# Tuning a minibinder against a YCII-related protein

The target was a YCII-related domain-containing protein from the Terrabacteria group.

Target sequence: MRFMMMTTNDPNQPMTPPSPEMYAEMGKLIEEMTKAGVLLATGGLSPTPIRVKSSGGKLTVTDGPFTEAKEGVVGFALIEAKSKEEALEFSKRFWQVAGDGQGNIYEVFGP

Starting binder: MPAAPAIEFLLSLFMRGLSGKERHEFLKEYEKFARDRGVDEDKMSFKEAAEFAPEYIEYFLKLRS

Computed backbone of the complex, before any changes:
Amino acid sequence: MRFMMMTTNDPNQPMTPPSPEMYAEMGKLIEEMTKAGVLLATGGLSPTPIRVKSSGGKLTVTDGPFTEAKEGVVGFALIEAKSKEEALEFSKRFWQVAGDGQGNIYEVFGP
Amino acid sequence: MPAAPAIEFLLSLFMRGLSGKERHEFLKEYEKFARDRGVDEDKMSFKEAAEFAPEYIEYFLKLRS
Repeated sequence: MRFMMMTTNDPNQPMTPPSPEMYAEMGKLIEEMTKAGVLLATGGLSPTPIRVKSSGGKLTVTDGPFTEAKEGVVGFALIEAKSKEEALEFSKRFWQVAGDGQGNIYEVFGP
Repeated sequence: MPAAPAIEFLLSLFMRGLSGKERHEFLKEYEKFARDRGVDEDKMSFKEAAEFAPEYIEYFLKLRS
């Protein structure tokens, strides 16, 4: 089963100096999950999306930001897991390292 | 399927607390910081990414203080 996990912006996130220990632990977690075939893809997203609209056979393209003052996706991970329960375990491990925050998990349709 | 570079995800963890304008500036300054140091992100190990991310973030916070 595949899951799309996303983090969102959080106005309450403190702007404090980073913990090198947290980043070292996160790097180990990312490496472990990649080598295990669990983490299929990951990254950070630009705050300036490009909007593409197809309507009546016409394509319009507009550059962001659009609703930037509201919550948006900041980072993502595509995960292979045996079950929803296992996917939640991976999410728990991530948040134990990352600390306070929020995100959404979507099951990806398909085989 | 290629994985996105780990450094981008690691940087995104800090960016969650930035406004959209601040995130734009953060990424712009990161590009300069990495370029000035000759960084090739496609060749970074996970350990190197985990060390480089907090180094840049500390630099960015000093620019803003």

All structures and binding effects here were computed, and none was tested by experiment.

## The first helix and its neighbors

The first candidate changed binder methionine 1 to isoleucine and proline 5 to leucine. Met1 had grazed target Leu40 and Ala41, and Pro5 had grazed target Thr42. Once both mutations were made, the binder was predicted to grip more loosely than the starting design. Ile1 reached target Thr34, Leu39, Leu40 and Thr42, and Leu5 also settled on Thr42, so the contacts did not explain the decline.

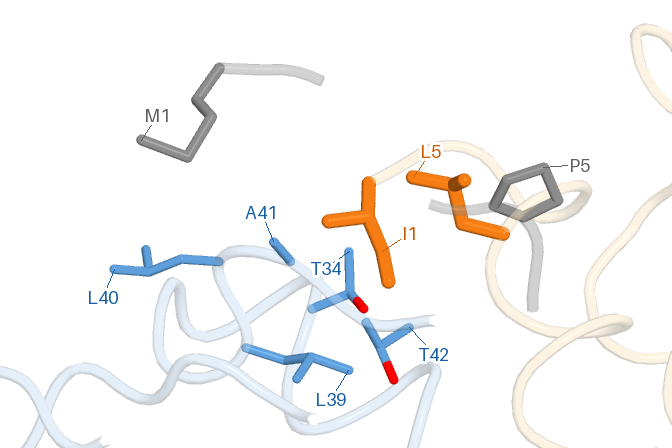
Methionine 1 to isoleucine and proline 5 to leucine near target Leu40 and Thr42, with old side chains gray, new ones orange and target residues blue. These views use one predicted model apiece and draw its polar contacts as dashes; only those that persist from model to model count as bonds in the text.

Next came glutamate 22 to isoleucine and alanine 50 to methionine. Glu22 had brushed target Met15, and Ala50 target Tyr23, Ala24 and Gly27. Our model estimated that the pair greatly diminished binding. Ile22 found no lasting contact, while Met50 pressed on target Gly27 and its third-helix neighbors lost contacts, suggesting that the longer side chain propped that helix away.

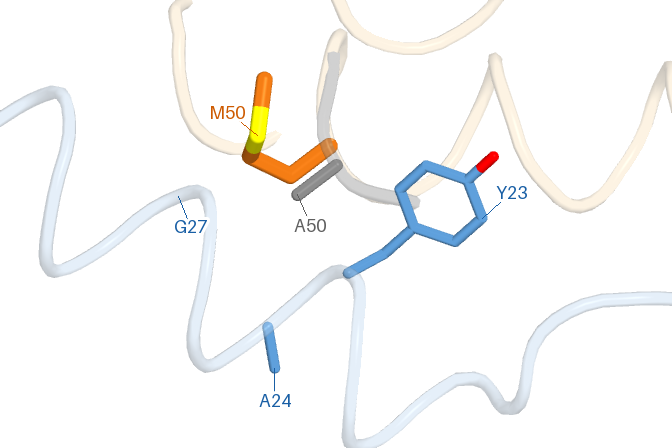
Alanine 50 to methionine beside target Tyr23, Ala24 and Gly27.

Consider leucine 13 to tyrosine with phenylalanine 14 to leucine. Leu13 had rested on target Met26 and Phe94, while Phe14 skimmed target Thr16 and Tyr23. The combination badly hurt predicted binding. No reliable bound arrangement emerged, so a poor fit of tyrosine's polar ring against that greasy patch was only a guess.

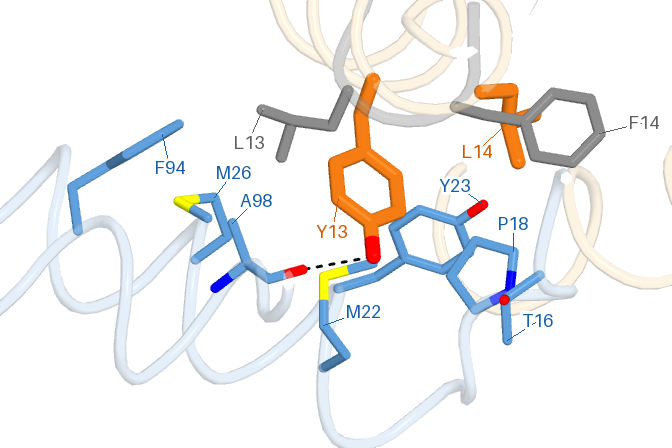
Leucine 13 to tyrosine and phenylalanine 14 to leucine near target Tyr23, Met26 and Phe94.

Another candidate changed alanine 3 to serine and leucine 18 to isoleucine. Ala3 had no regular partner, and Leu18, in a loop, lay against target Met15. These mutations probably impaired binding, according to the model. Ser3 stayed unengaged and Ile18 only brushed Met15, perhaps because branching nearer the backbone suited that contact less well.

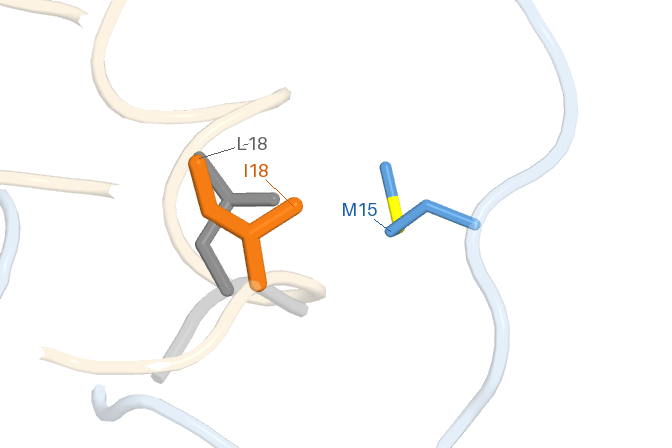
Leucine 18 to isoleucine beside target Met15.

## The third helix

Isoleucine 57 to leucine came with leucine 61 to phenylalanine. Ile57 had sat on target Pro18 and Tyr23, and Leu61 lightly touched the target loop from Met15 to Pro18. This variant's predicted affinity was far lower than that of the running best, still the starting design. Leu57 kept both partners and Phe61 met target Pro17, but binder Pro54 left target Pro18. The new shapes may have shifted the helix against the loop.

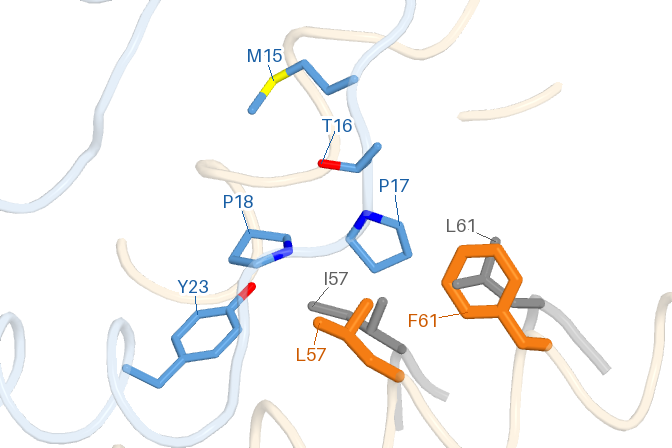
Isoleucine 57 to leucine and leucine 61 to phenylalanine near target Pro17, Pro18 and Tyr23.

The next pair was leucine 13 to alanine and phenylalanine 46 to tryptophan. Leu13 had contacted target Met26 and Phe94, and Phe46 target Ile30, Glu31 and Thr34. With both in place, the binder was expected to hold much more loosely. The model could not place it with confidence. Alanine may have left a hollow, or tryptophan may have been too bulky.

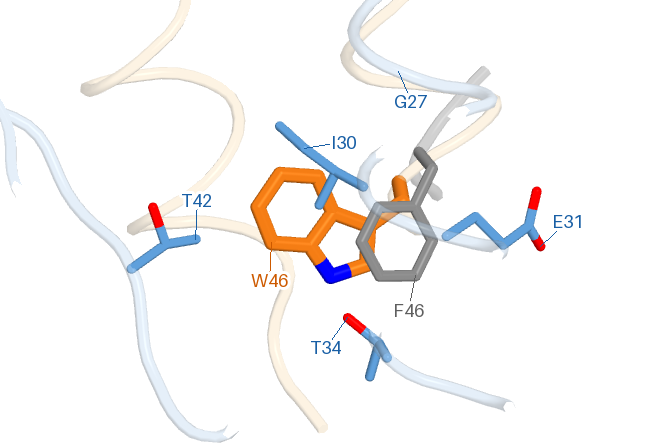
Phenylalanine 46 to tryptophan near target Ile30, Glu31 and Thr34.

Proline 54 to alanine and isoleucine 57 to glutamine altered two residues that both leaned on target Pro18 and Tyr23. The model estimated that they boosted binding, making this the running best. Ala54 lay against target Pro20 and Tyr23, while Gln57 hydrogen-bonded to Tyr23 and the backbone of Pro18. Glutamine's amide can satisfy polar groups that isoleucine cannot, and removing proline may have relaxed the helix. Either could have offset the backbone hydrogen bonds lost at binder Leu10 and Arg16.

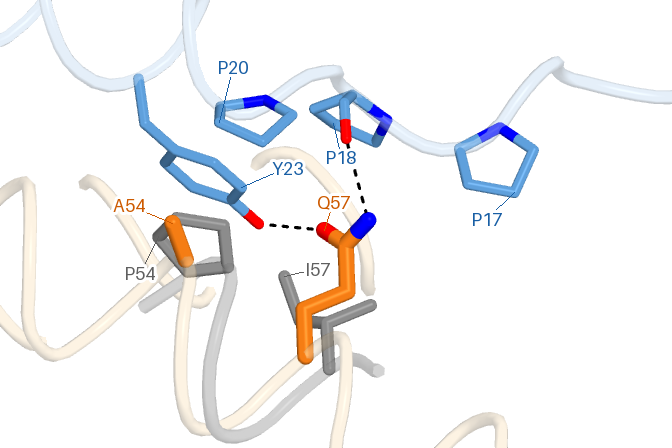
Proline 54 to alanine and isoleucine 57 to glutamine near target Pro18, Pro20 and Tyr23.

## Between the target's strands and helices

On that new background came phenylalanine 9 to serine and phenylalanine 14 to valine. Phe9 had nestled among target Ile30, Thr42, Gly43, Gly75, Phe76 and Phe94, and Phe14 against target Pro17 and Pro18. The pair severely hurt modeled binding. Ser9 hydrogen-bonded to Thr42 but lost the aromatic partners, and Val14 kept only Pro18. The polar bond probably could not repay so much lost hydrophobic packing.

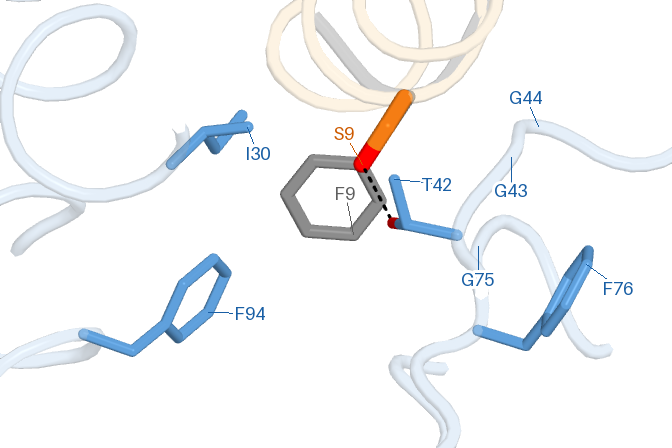
Phenylalanine 9 to serine among target Ile30, Thr42, Phe76 and Phe94.

Phenylalanine 33 to tyrosine was paired with alanine 53 to valine. Phe33 had no persistent target contact, and Ala53 touched target Tyr23. The prediction was that they probably improved binding, and both were carried forward. No partners changed, leaving the reason unclear. Valine may have covered the Tyr23 ring more fully, or Tyr33 may have steadied the binder's own fold.

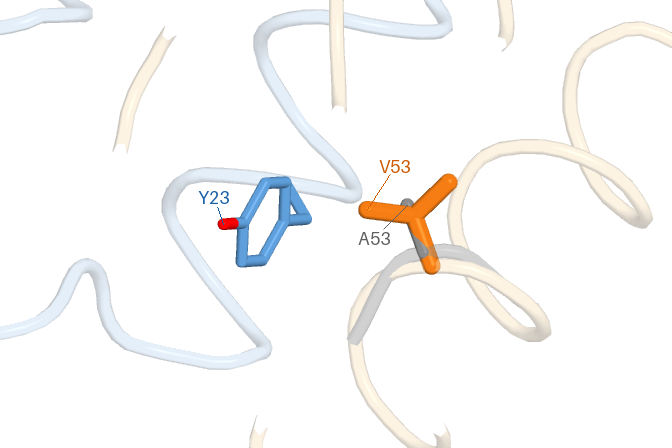
Alanine 53 to valine beside target Tyr23.

Leucine 13 to tryptophan and phenylalanine 14 to methionine followed. Leu13 now touched target Met22, Tyr23, Met26 and Phe94, and Phe14 target Pro17 and Pro18. Computed affinity was far lower than for the running best. Trp13 reached target Thr7, Trp95 and Ala98 but left Tyr23 and Met26, while Met14 gave up both prolines. The large ring seemed to spread elsewhere instead of filling leucine's seat.

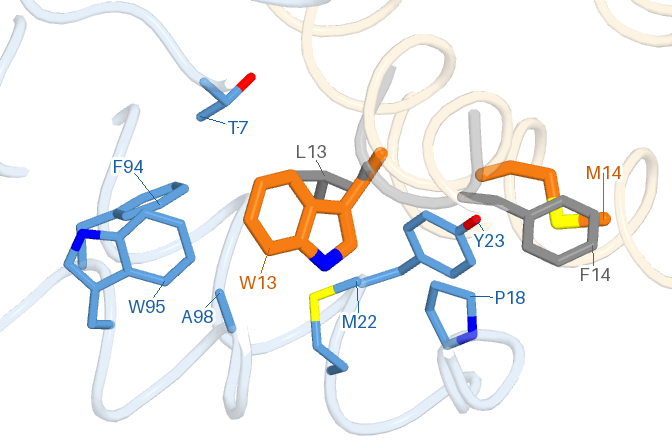
Leucine 13 to tryptophan and phenylalanine 14 to methionine near target Pro18, Met22, Phe94 and Trp95.

Another candidate combined phenylalanine 9 to tyrosine, in the pocket by target Phe76, with serine 12 to isoleucine, on target Val74. Once these were made, the predicted grip was much looser. Tyr9 reached target Ala77 but lost Gly43, Gly75 and Phe76, while Ile12 added target Thr7, Gly44 and Gly75. Burying a hydroxyl or crowding the strands may have displaced the helix, since binder Met1 also lost its contacts.

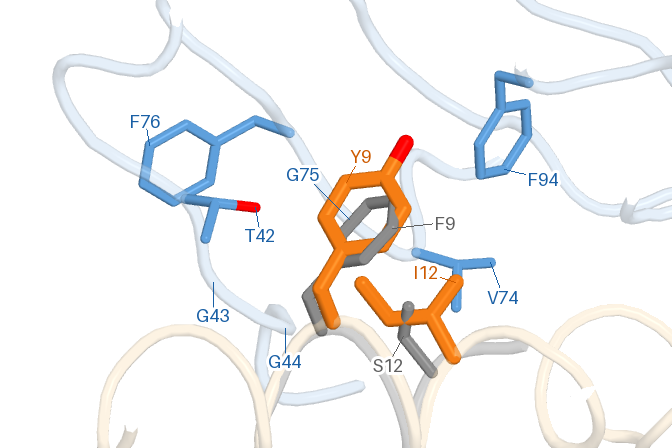
Phenylalanine 9 to tyrosine and serine 12 to isoleucine near target Gly43, Val74 and Phe76.

## Target Pro47 and the hydrophobic face

Arginine 23 to glutamate was tried with alanine 50 to methionine. Binder Arg23 had rested on target Pro47, and Ala50 lay close to target Tyr23, Ala24 and Gly27. Our model estimated sharply diminished binding. Glu23 kept Pro47 and hydrogen-bonded to target Asn9, while Met50 pressed on Ala24 and Gly27. Binder Ala54 lost target Pro20, again hinting at a methionine wedge, although Met50 was never tested alone.

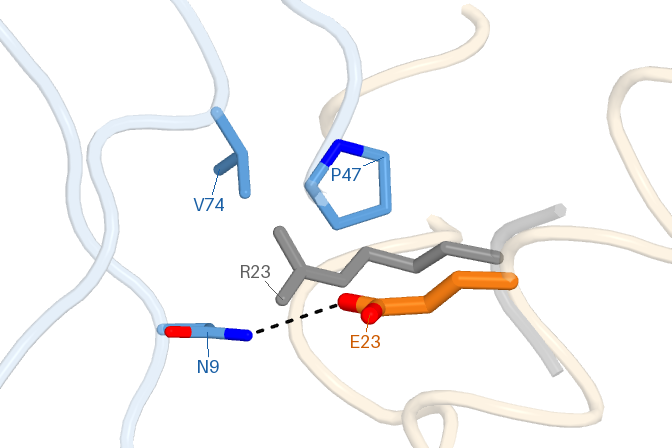
Arginine 23 to glutamate near target Asn9 and Pro47.

Take phenylalanine 9 to methionine with glutamine 57 to phenylalanine. Phe9 had filled the pocket by target Phe76 and Phe94, and Gln57 had hydrogen-bonded to target Pro18 and Tyr23. Predicted binding suffered greatly. There was no trustworthy complex to inspect, but the pair removed both an aromatic ring and a hydrogen-bonding amide, and either loss could have mattered.

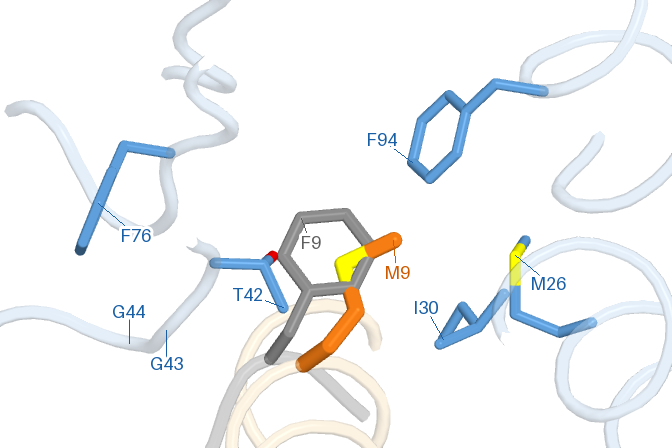
Phenylalanine 9 to methionine among target Ile30, Phe76 and Phe94.

Next were glutamate 8 to alanine and arginine 23 to glutamine, at residues touching target Gly43 and Pro47, respectively. By the model's estimate they probably improved binding, and both joined the running best. Each kept its partner, while binder Arg16 left target Thr7 and gained a hydrogen bond to the backbone of target Asp100. Neutral side chains may have been easier to bury against these uncharged residues.

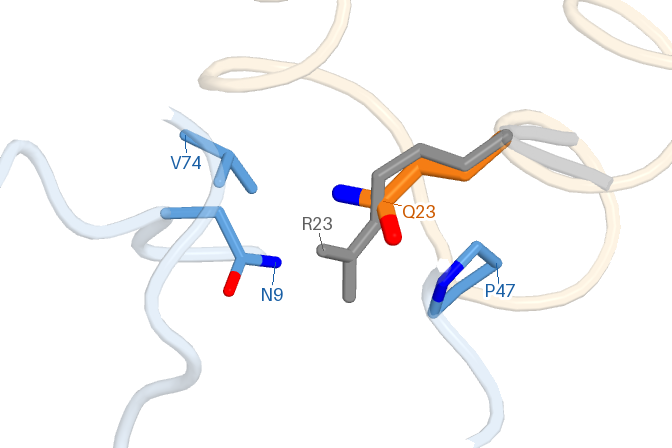
Arginine 23 to glutamine near target Asn9, Pro47 and Val74.

## The target helix from Tyr23 to Thr34

Phenylalanine 46 to tyrosine came with glutamine 57 to lysine. Phe46 had covered target Ile30, Glu31 and Thr34, and Gln57 bridged target Pro18 and Tyr23. This variant's predicted affinity was lower than the running best's. Tyr46 kept the same partners, whereas Lys57 bonded to the Pro18 backbone but lost Tyr23. Lysine's side chain only donates hydrogen bonds, and may have been a poor substitute for the shorter amide.

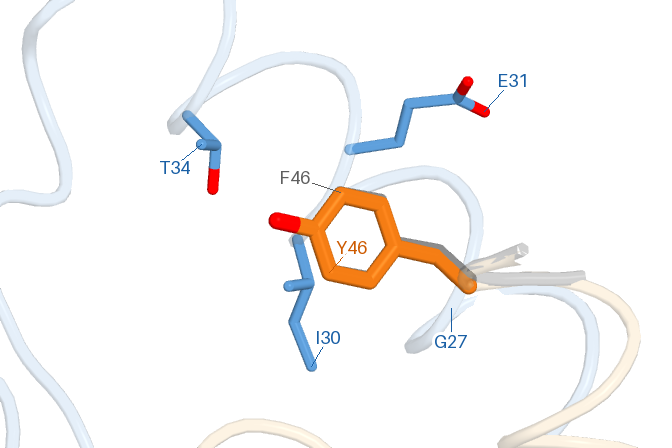
Phenylalanine 46 to tyrosine near target Ile30, Glu31 and Thr34.

Leucine 10 to tryptophan was combined with glutamine 23 to valine. Leu10 had lain along target Tyr23, Met26 and Ile30, and binder Gln23 on target Pro47. With these mutations, the binder was expected to grip far more loosely. Val23 kept Pro47 and Trp10 added target Gly27, but binder Leu13 lost target Tyr23 and Met26. The bulky ring plausibly pushed its neighbor off the target helix.

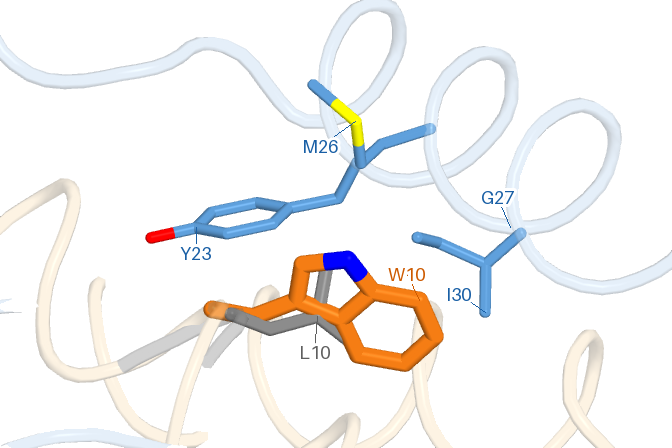
Leucine 10 to tryptophan near target Tyr23, Met26, Gly27 and Ile30.

## The whole interface

The best design overall carried Ala8, Gln23, Tyr33, Val53, Ala54 and Gln57. It was predicted to bind far better than the start, with a confidently modeled interface.

Final binder: MPAAPAIAFLLSLFMRGLSGKEQHEFLKEYEKYARDRGVDEDKMSFKEAAEFVAEYQEYFLKLRS

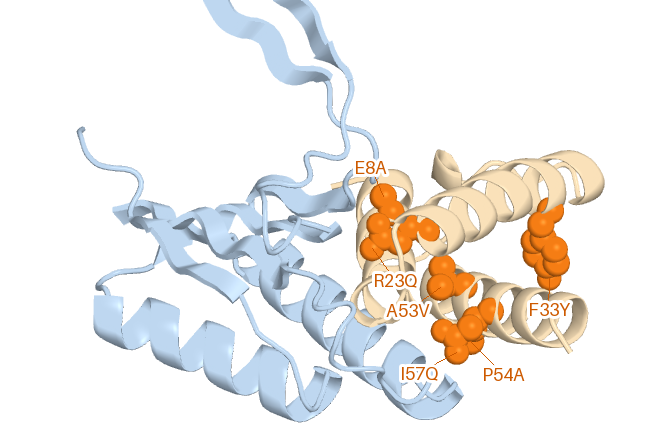
The final complex, with the target pale blue, the binder pale orange and side chains that differ from the start as orange spheres.

The predictions favored a closely fitted hydrophobic face on the binder's first helix: Phe9 by target Phe76 and Phe94, Leu10 and Leu13 against target Tyr23 and Met26, and Phe14 on target Pro17 and Pro18. On the third helix, they favored Phe46 over target Ile30, a small residue at 50, compact Val53 and Ala54 around target Tyr23, and an amide at 57 linking that tyrosine to the Pro18 backbone. Neutral residues at binder positions 8 and 23 did well together.

Because mutations came in pairs, these single-position preferences remained inferences. The predictions argued against extra bulk at binder positions 10, 13 and 50, against shrinking Leu13, and against replacing Phe9, Phe14 or Gln57. Larger side chains often reached new target residues while existing contacts slipped and predicted binding fell.